Interviewer: A methionine on a helix near the target's N-terminus sits among loops from both chains of an antibody Fv. The target is a Trm112 family protein.

Target sequence: MNKKMIDMLVCPIDKQFPLELHEVKSKQEAILEGVLFCSKCSRFYPIIEEIPIMLPDELRDKKQDMDFLEKNKQKLPQKIIKDAKPWHL

Starting Fv: VH: EVQLQQSGAELARPGASVKLSCKASGYTFTSALIQWVKQRPGQGLEWIGAINPAYGVTRYIQNFKGKATLTADKSSSTAYMQLSSLASEDSAVYYCARINYYDTGFYADYWGQGTSVTVSS VL: DIVMTQSPASLSMAIGEKVTIRCITSTDISFNLNWYQQKPGEPPKLLISEATKLQPGVPSRFSSSGYGTDFVFTIENMLSEDVADYYCLQDKTIPFTFGGGTKLEIK

Co-folded model of the target and the binder:
């Protein structure tokens, strides 16, 4: 995901703007891995292989999301790792 | 194949409004941005603004705030630009273009054919 | 808004000559510069993205260099098919902005 997109994105659940961007792995303007976080509903949306996974809860892959959080737990804030929706570590 | 098909030429009076369309095909409409660009006869290119069709989020350059209104209809895969309070300086060709944002770039990869707007007294 | 100063405004070149077009920006845009070609009656065509990245199908005689505020677009060995208007565009920051353009003609 190009980081300029943050100005063009809202939470798919509640339309909150802006979303918080937490970069984990980046190359110049491209975010390879990271999190978009909604401060209103506390949902996190992983960015995996440059793609933001901005889906409703019922379309999310829990195993993929939990593996992502475990992989990156030392690089992400506790409010995401321990308290985020739809699930957390 | 990606295509952006723009609406036909518009002839309008000063003070009127026109609504231009840009119908997208060959890709998922909500997976990219649509930008709009103005070009007066014999003049350069001017960036107007962009819309994210997934959420309806819009951004405009200052000169076009209040002049242009960008909307999108997901069900028809169509982006729109309304120009209000038309004046002679609004006579131009208007392009829509798709912006790719899933890599290190942030550039227009496919362009519509353009729509001519003529404002005459 | 980021101001793009493109030069020259027009250029006449003979076939086989080297074309050079410059784009100067009012602030540091790192590599966030694109080059477009526009032929009469046609929409703009992207030639180069990310300051130096040649788009698929674009001939290797086209190139660009630069970083930050000073960018150069080059055509080696100009052909008659290269007659067009050329524009730089910054995509560092919304709103995006174009250079004033360069009209390229055959001498």
């Amino acid at each position: 995901m190009n980081k300029k997109m943050i100005d063009m994105l809202v939470c798919p659940i509640d339309k909150q703007f802006p979303l918080e961007l937490h970069e984990v792995k980046s190359k110049q303007e491209a975010i390879l891995e990271g999190v978009l976080f909604c401060s209103k509903c506390s949902r996190f949306y992983p960015i995996i292989e440059e793609i933001p996974i901005m889906l409703p809860d019922e379309l999310r892959d829990k195993k993929q999301d939990m593996d992502f959080l475990e992989k990156n737990k030392q690089k992400l804030p506790q409010k995401i790792i321990k308290d985020a929706k739809p699930w957390h570590l | 194949e990606v295509q952006l098909q723009q609406s036909g030429a518009e002839l309008a009076r000063p003070g009127a409004s026109v609504k231009l369309s840009c119908k997208a095909s060959g890709y998922t409409f909500t997976s990219a941005l649509i930008q709009w660009v103005k070009q007066r006869p014999g003049q350069g290119l001017e960036w107007i603004g962009a819309i994210n069709p997934a959420y309806g989020v819009t951004r405009y350059i200052q000169n076009f705030k209040g002049k242009a209104t960008l909307t999108a209809d997901k069900s028809s895969s169509t982006a729109y630009m309304q120009l209000s309070s038309l004046a002679s300086e609004d006579s131009a060709v208007y392009y829509c273009a798709r912006i790719n944002y899933y890599d290190t770039g942030f550039y227009a990869d496919y362009w519509g054919q353009g729509t001519s707007v003529t404002v005459s007294s | 808004d980021i101001v793009m100063t493109q030069s020259p405004a027009s250029l006449s070149m003979a076939i086989g000559e080297k074309v050079t077009i410059r784009c100067i920006t009012s602030t540091d845009i790192s590599f966030n510069l694109n080059w477009y070609q526009q032929k009469p009656g046609e929409p703009p065509k992207l030639l180069i993205s990310e300051a130096t990245k040649l788009q698929p199908g674009v001939p290797s005689r086209f190139s660009s260099s630069g970083y930050g505020t000073d960018f150069v677009f080059t055509i080696e060995n100009m052909l008659s098919e290269d007659v067009a208007d050329y524009y730089c565009l910054q995509d560092k920051t919304i709103p995006f902005t174009f250079g004033g353009g360069t009209k390229l003609e055959i001498k």

How do they meet?

Designer: Every structure and outcome here is computed, and none is measured in an assay. Numbering runs sequentially along each chain, with HC and LC marking the binder's heavy and light chains. That methionine, target Met8, lies against HC Leu33, Asn52, Val57 and Arg59 and LC Ile94. Nearby, CDR-H3 meets target Asn2, Lys4 and Met5.

Interviewer: Could HC Y101R/G105P/F106Y with LC D91W cost the binder some grip?

Designer: Yes, the predicted grip loosens sharply. Originally, the backbones of HC Tyr101 and Gly105 hydrogen-bond to target Asn2, that of LC Asp91 bonds to target Lys4, and HC Phe106 covers both target residues and Met5. The mutant cannot be placed reliably, and no single mutation can be blamed.

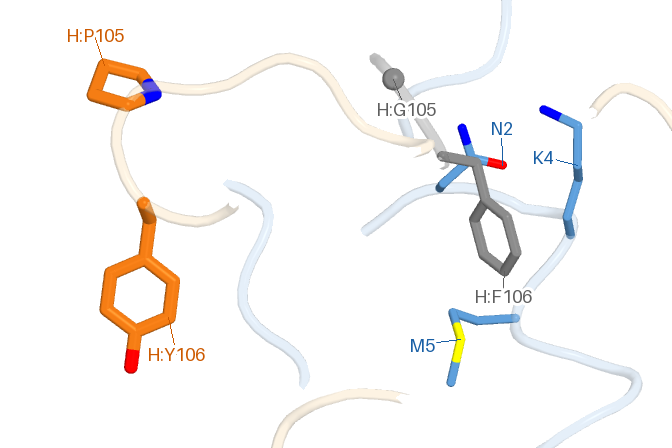
HC F106Y/G105P is laid onto the earlier pose beside target Asn2, Lys4 and Met5, with old side chains gray, new ones orange and target residues blue. The close-ups each come from a single predicted structure, whose polar contacts are dashed; the text goes by what most predictions agree on, which may be fewer bonds.

Interviewer: What consequence does LC F31K have for binding?

Designer: Essentially none is predicted, so the starting design remains the current lead. This CDR-L1 phenylalanine rests against target Glu29, while lysine only grazes Gln28, suggesting the ring contributes little.

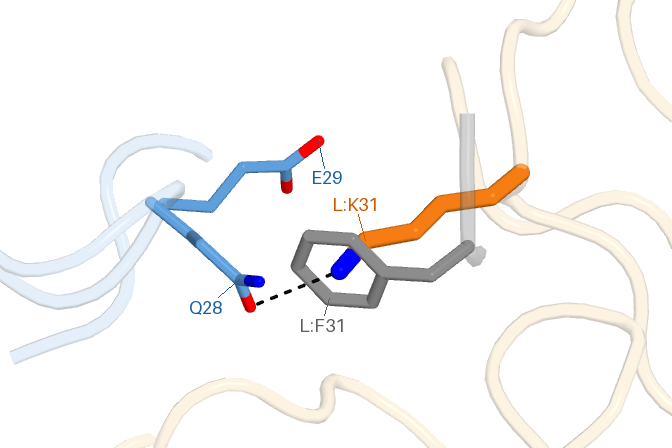
LC F31K is shown with target Gln28 and Glu29.

Interviewer: Does HC Y101N/Y102E with LC F31K/N32D make a better binder?

Designer: Yes, by prediction, and it becomes the current lead. LC Asp32 turns a hydrogen bond with target Lys4 into a salt bridge. HC Asn101 stays against target Met5 and bonds to the Asn2 backbone through its side chain, where tyrosine uses its backbone. HC Glu102 and LC Lys31 give up packing against target Ile51 and Glu29, respectively. The new charge pair plausibly helps, but is not isolated.

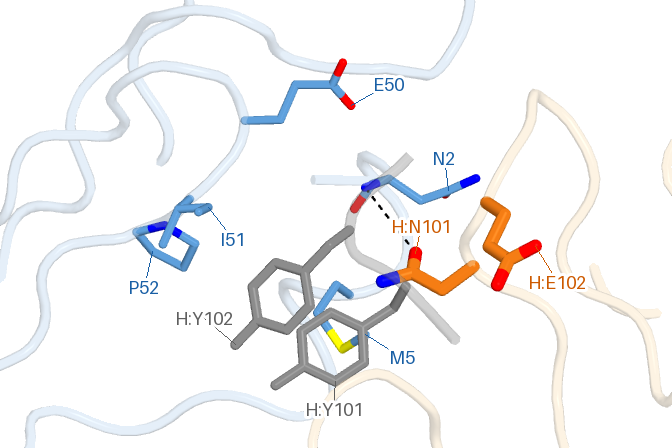
HC Y101N/Y102E is shown with target Asn2, Met5, Glu50, Ile51 and Pro52.

Interviewer: What does HC Y55L do to binding?

Designer: It strengthens predicted binding and carries forward. In the current lead, this CDR-H2 tyrosine touches target Leu9 and Met54; leucine keeps only Leu9. Elsewhere, the HC Thr104 backbone regains a hydrogen bond to target Asn2. A smaller side chain may let the binder settle more comfortably.

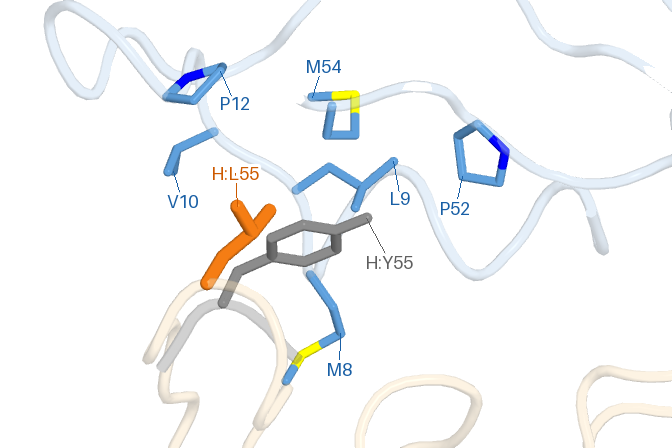
HC Y55L is shown with target Leu9, Val10, Pro12 and Met54.

Interviewer: Where does HC T104R with LC D32Q belong: stronger, weaker or unchanged?

Designer: Far weaker, as modelled, and in a different pose. LC Gln32 loses the salt bridge to target Lys4 and lies against Ile51. HC Arg104 leaves target Asn2 and Gln28 for Ile51, Ile53 and the Ile48 backbone. Losing the charge pair may unseat the binder, though the arginine could also be responsible.

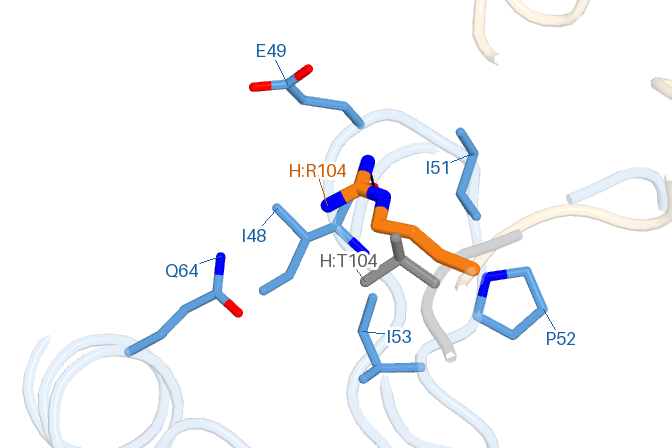
HC T104R is shown near target Ile48, Ile51 and Ile53, with the old binder laid onto the new pose.

Interviewer: Is binding impaired by HC L55G?

Designer: Yes, predicted binding suffers. Glycine has no side chain to reach target Leu9, and LC Asp32 also loses its packing against target Lys4. Lost hydrophobic contact and a floppier loop are both plausible costs.

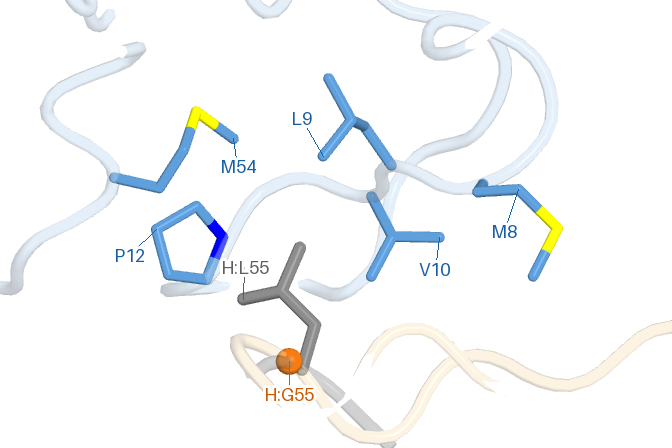
HC L55G is shown with target Met8, Leu9 and Val10.

Interviewer: Could HC V57I/F106W with LC K31R/I94L loosen the grip?

Designer: Yes, the computed grip is far looser. Beforehand, HC Val57 and LC Ile94 flank target Met8, HC Phe106 covers target Asn2, Lys4 and Met5, and LC Lys31 skims target Gln28. Afterwards, no dependable arrangement emerges. Each swap preserves chemical character, so the trouble may be shape.

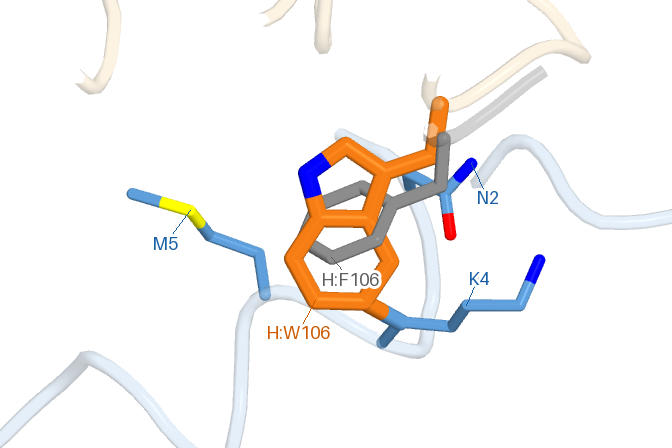
HC F106W is shown with target Asn2, Lys4 and Met5.

Interviewer: What follows for binding from HC N52Y?

Designer: It is predicted to weaken. Asparagine in CDR-H2 touches target Met8 and hydrogen-bonds to its backbone. Tyrosine spreads across target Met5, Met8 and Leu9 but loses that bond, and the broader packing apparently fails to compensate.

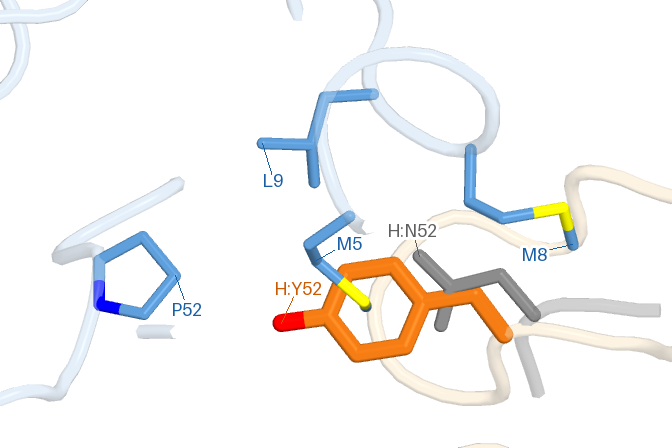
HC N52Y is shown with target Met5, Met8, Leu9 and Pro52.

Interviewer: Does HC A54Y/N101F/E102Y/T104R improve the binder?

Designer: No, the prediction is a much worse one. HC Tyr54 reaches target Met54 and Leu55, where alanine has no lasting contact, and HC Tyr102 regains target Ile51. However, HC Phe101 bonds to target Asn2 through its backbone instead of a side chain, HC Arg104 approaches the likewise positive target Lys27, and HC Asn52 stops packing against target Met8. Those changes may together outweigh the added aromatic contact.

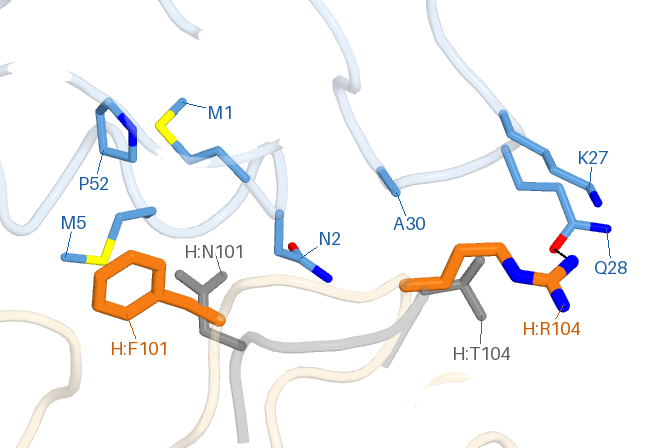
HC T104R/N101F is shown with target Asn2, Met5, Lys27, Ala30 and Pro52.

Interviewer: What does HC N101V do on its own?

Designer: It weakens computed binding. Valine still touches target Met5, but a bond between backbones replaces the side-chain hydrogen bond to target Asn2. That suggests the asparagine's amide matters.

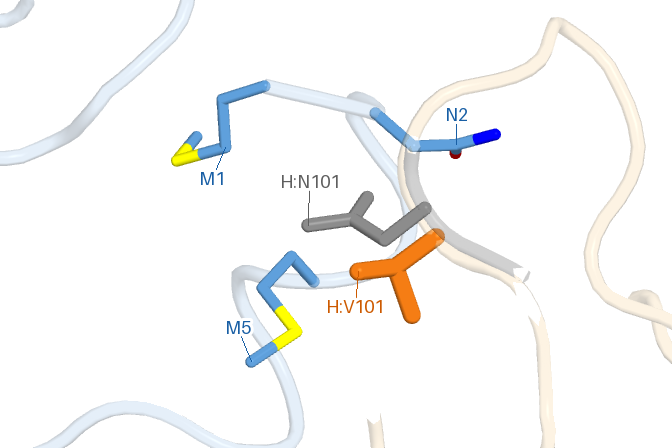
HC N101V is shown with target Met1, Asn2 and Met5.

Interviewer: How would you sort HC F106Y: stronger, weaker or no change?

Designer: Weaker, by prediction. Both rings lie against target Asn2, Lys4 and Met5, so the contacts don't explain it. Perhaps the added hydroxyl sheds water without finding a partner.

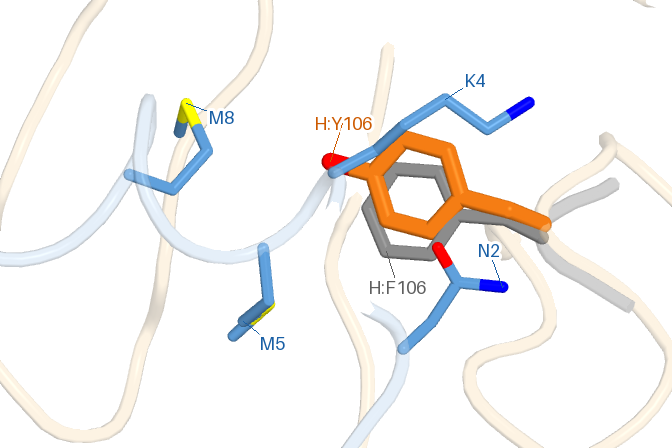
HC F106Y is shown with target Asn2, Lys4, Met5 and Met8.

Interviewer: Does HC L55A impair binding?

Designer: Yes, it is expected to. Alanine, like glycine, loses touch with target Leu9. Since it lacks glycine's unusual flexibility, insufficient reach looks like the shared problem.

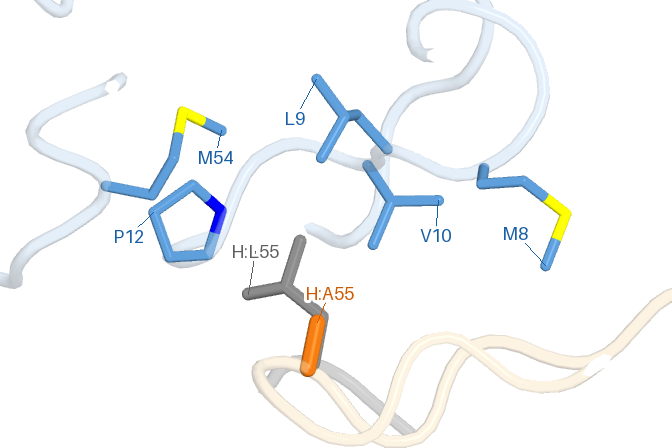
HC L55A is shown with target Met8, Leu9 and Val10.

Interviewer: Could HC L55I/N101T/T104R with LC K92W cost some grip?

Designer: Yes, the modelled grip loosens, and the pose changes. HC Ile55 moves from target Leu9 to Val10 and Phe17. HC Thr101 and Arg104 lose their positions' hydrogen bonds to target Asn2, meeting Leu9 and Ile51 instead. LC Trp92, replacing a lysine that only brushes target Lys4, picks up Asn2, Glu29 and Ala30. The individual effects cannot be separated.

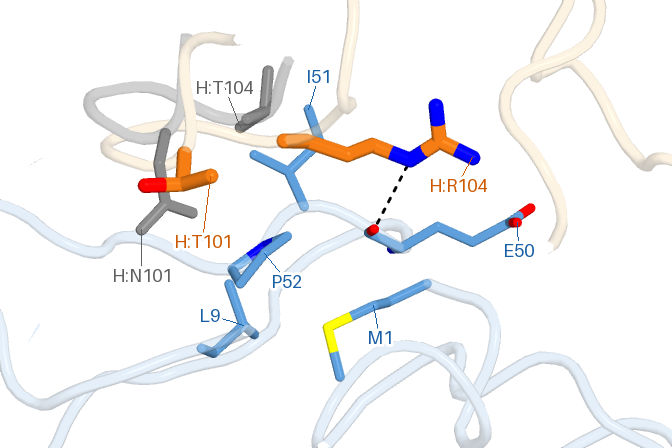
HC T104R/N101T is shown near target Leu9, Glu50 and Ile51, with the old binder laid onto the new pose.

Interviewer: What consequence does HC V57F have?

Designer: Predicted binding becomes stronger, making this mutant the current lead. Phenylalanine keeps valine's contacts with target Met8 and Val10 and adds Leu9 and Phe17, while HC Leu55 now reaches target Val10 too. The ring seems to fill out a hydrophobic patch that valine only partly covers.

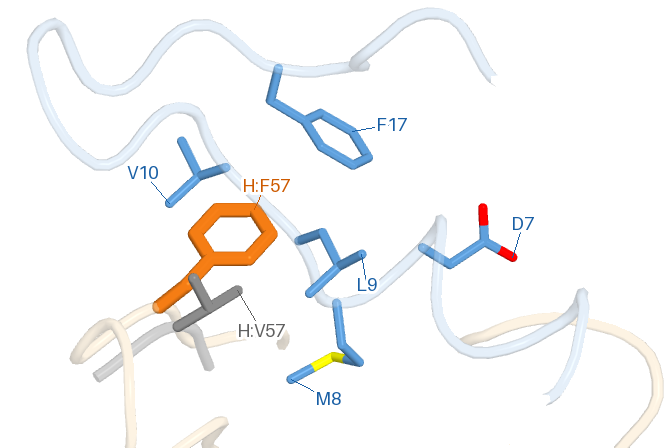
HC V57F is shown with target Met8, Leu9, Val10 and Phe17.

Interviewer: Does HC T104G make it a better binder?

Designer: No, it is predicted to be about the same, so threonine stays. That CDR-H3 residue now only skirts target Asn2, Gln28 and Ala30, and glycine bonds to Asn2 through its backbone. The threonine side chain appears dispensable.

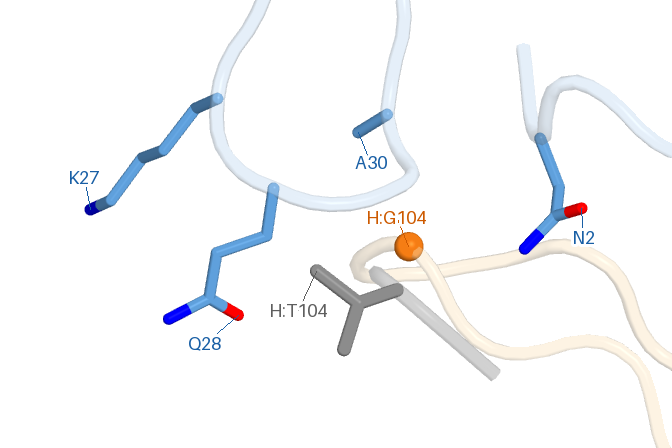
HC T104G is shown with target Asn2, Lys27, Gln28 and Ala30.

Interviewer: What does HC S31R/L55Q do to binding?

Designer: It strengthens computed binding, and both mutations are kept. In CDR-H1, Arg31 reaches target Ile51, where serine has no stable contact. HC Gln55 retains the packing against target Leu9 and Val10 and adds a hydrogen bond to the Val10 backbone. Glutamine offers both reach and a polar tip, but either mutation could account for the gain.

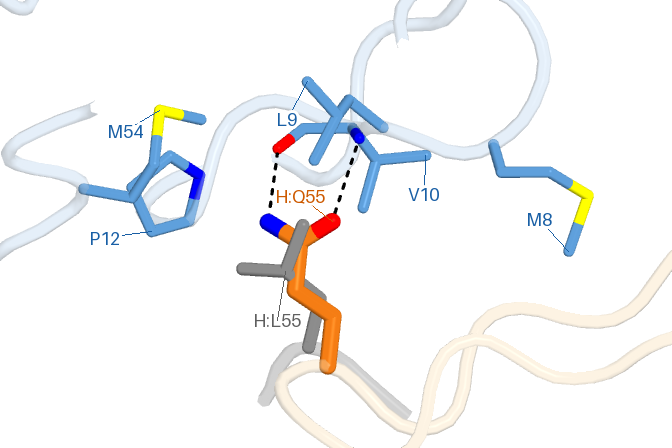
HC L55Q is shown with target Met8, Leu9 and Val10.

Interviewer: Which design comes out best overall?

Designer: That one, predicted to bind far better than the start, with a confidently modelled interface. It carries HC S31R/Y55Q/V57F/Y101N/Y102E and LC F31K/N32D.

Final Fv: VH: EVQLQQSGAELARPGASVKLSCKASGYTFTRALIQWVKQRPGQGLEWIGAINPAQGFTRYIQNFKGKATLTADKSSSTAYMQLSSLASEDSAVYYCARINNEDTGFYADYWGQGTSVTVSS VL: DIVMTQSPASLSMAIGEKVTIRCITSTDISKDLNWYQQKPGEPPKLLISEATKLQPGVPSRFSSSGYGTDFVFTIENMLSEDVADYYCLQDKTIPFTFGGGTKLEIK

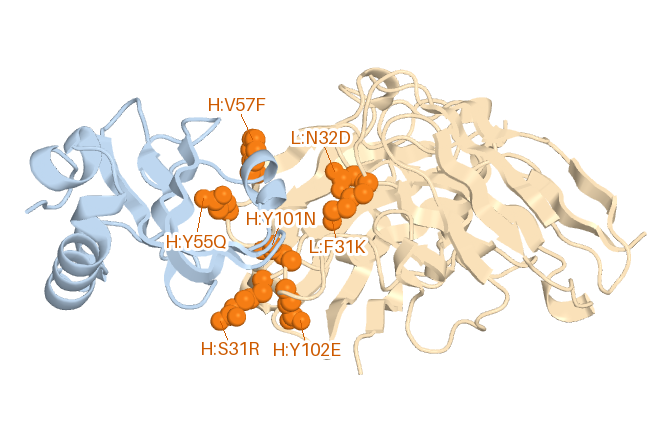
The whole final complex shows the target in pale blue and the binder in pale orange, with side chains that differ from the start as orange spheres.

Interviewer: So what does this target want from a binder?

Designer: The predictions favor hydrophobic cover around target Met8, combined with hydrogen bonds to the target's backbone. HC Phe57 covers the patch from Met8 across to Phe17, supported by HC Leu33 and Arg59 and LC Ile94. The amide side chains of HC Asn52, Gln55 and Asn101 meet the backbone of target Met8, Val10 and Asn2, respectively. Around target Lys4, the favored arrangement is a plain phenyl ring at HC 106 and acidic side chains at LC 32 and 91, both forming salt bridges in the final model.

They disfavor shrinking HC 55 to alanine or glycine, tyrosine at HC 52 or 106, and valine at HC 101. LC 31 tolerates lysine and HC 104 glycine, but every mutant with HC Arg104 fares worse, although always alongside other mutations. Above all, they favor extra packing that leaves the existing hydrogen bonds and salt bridges in place.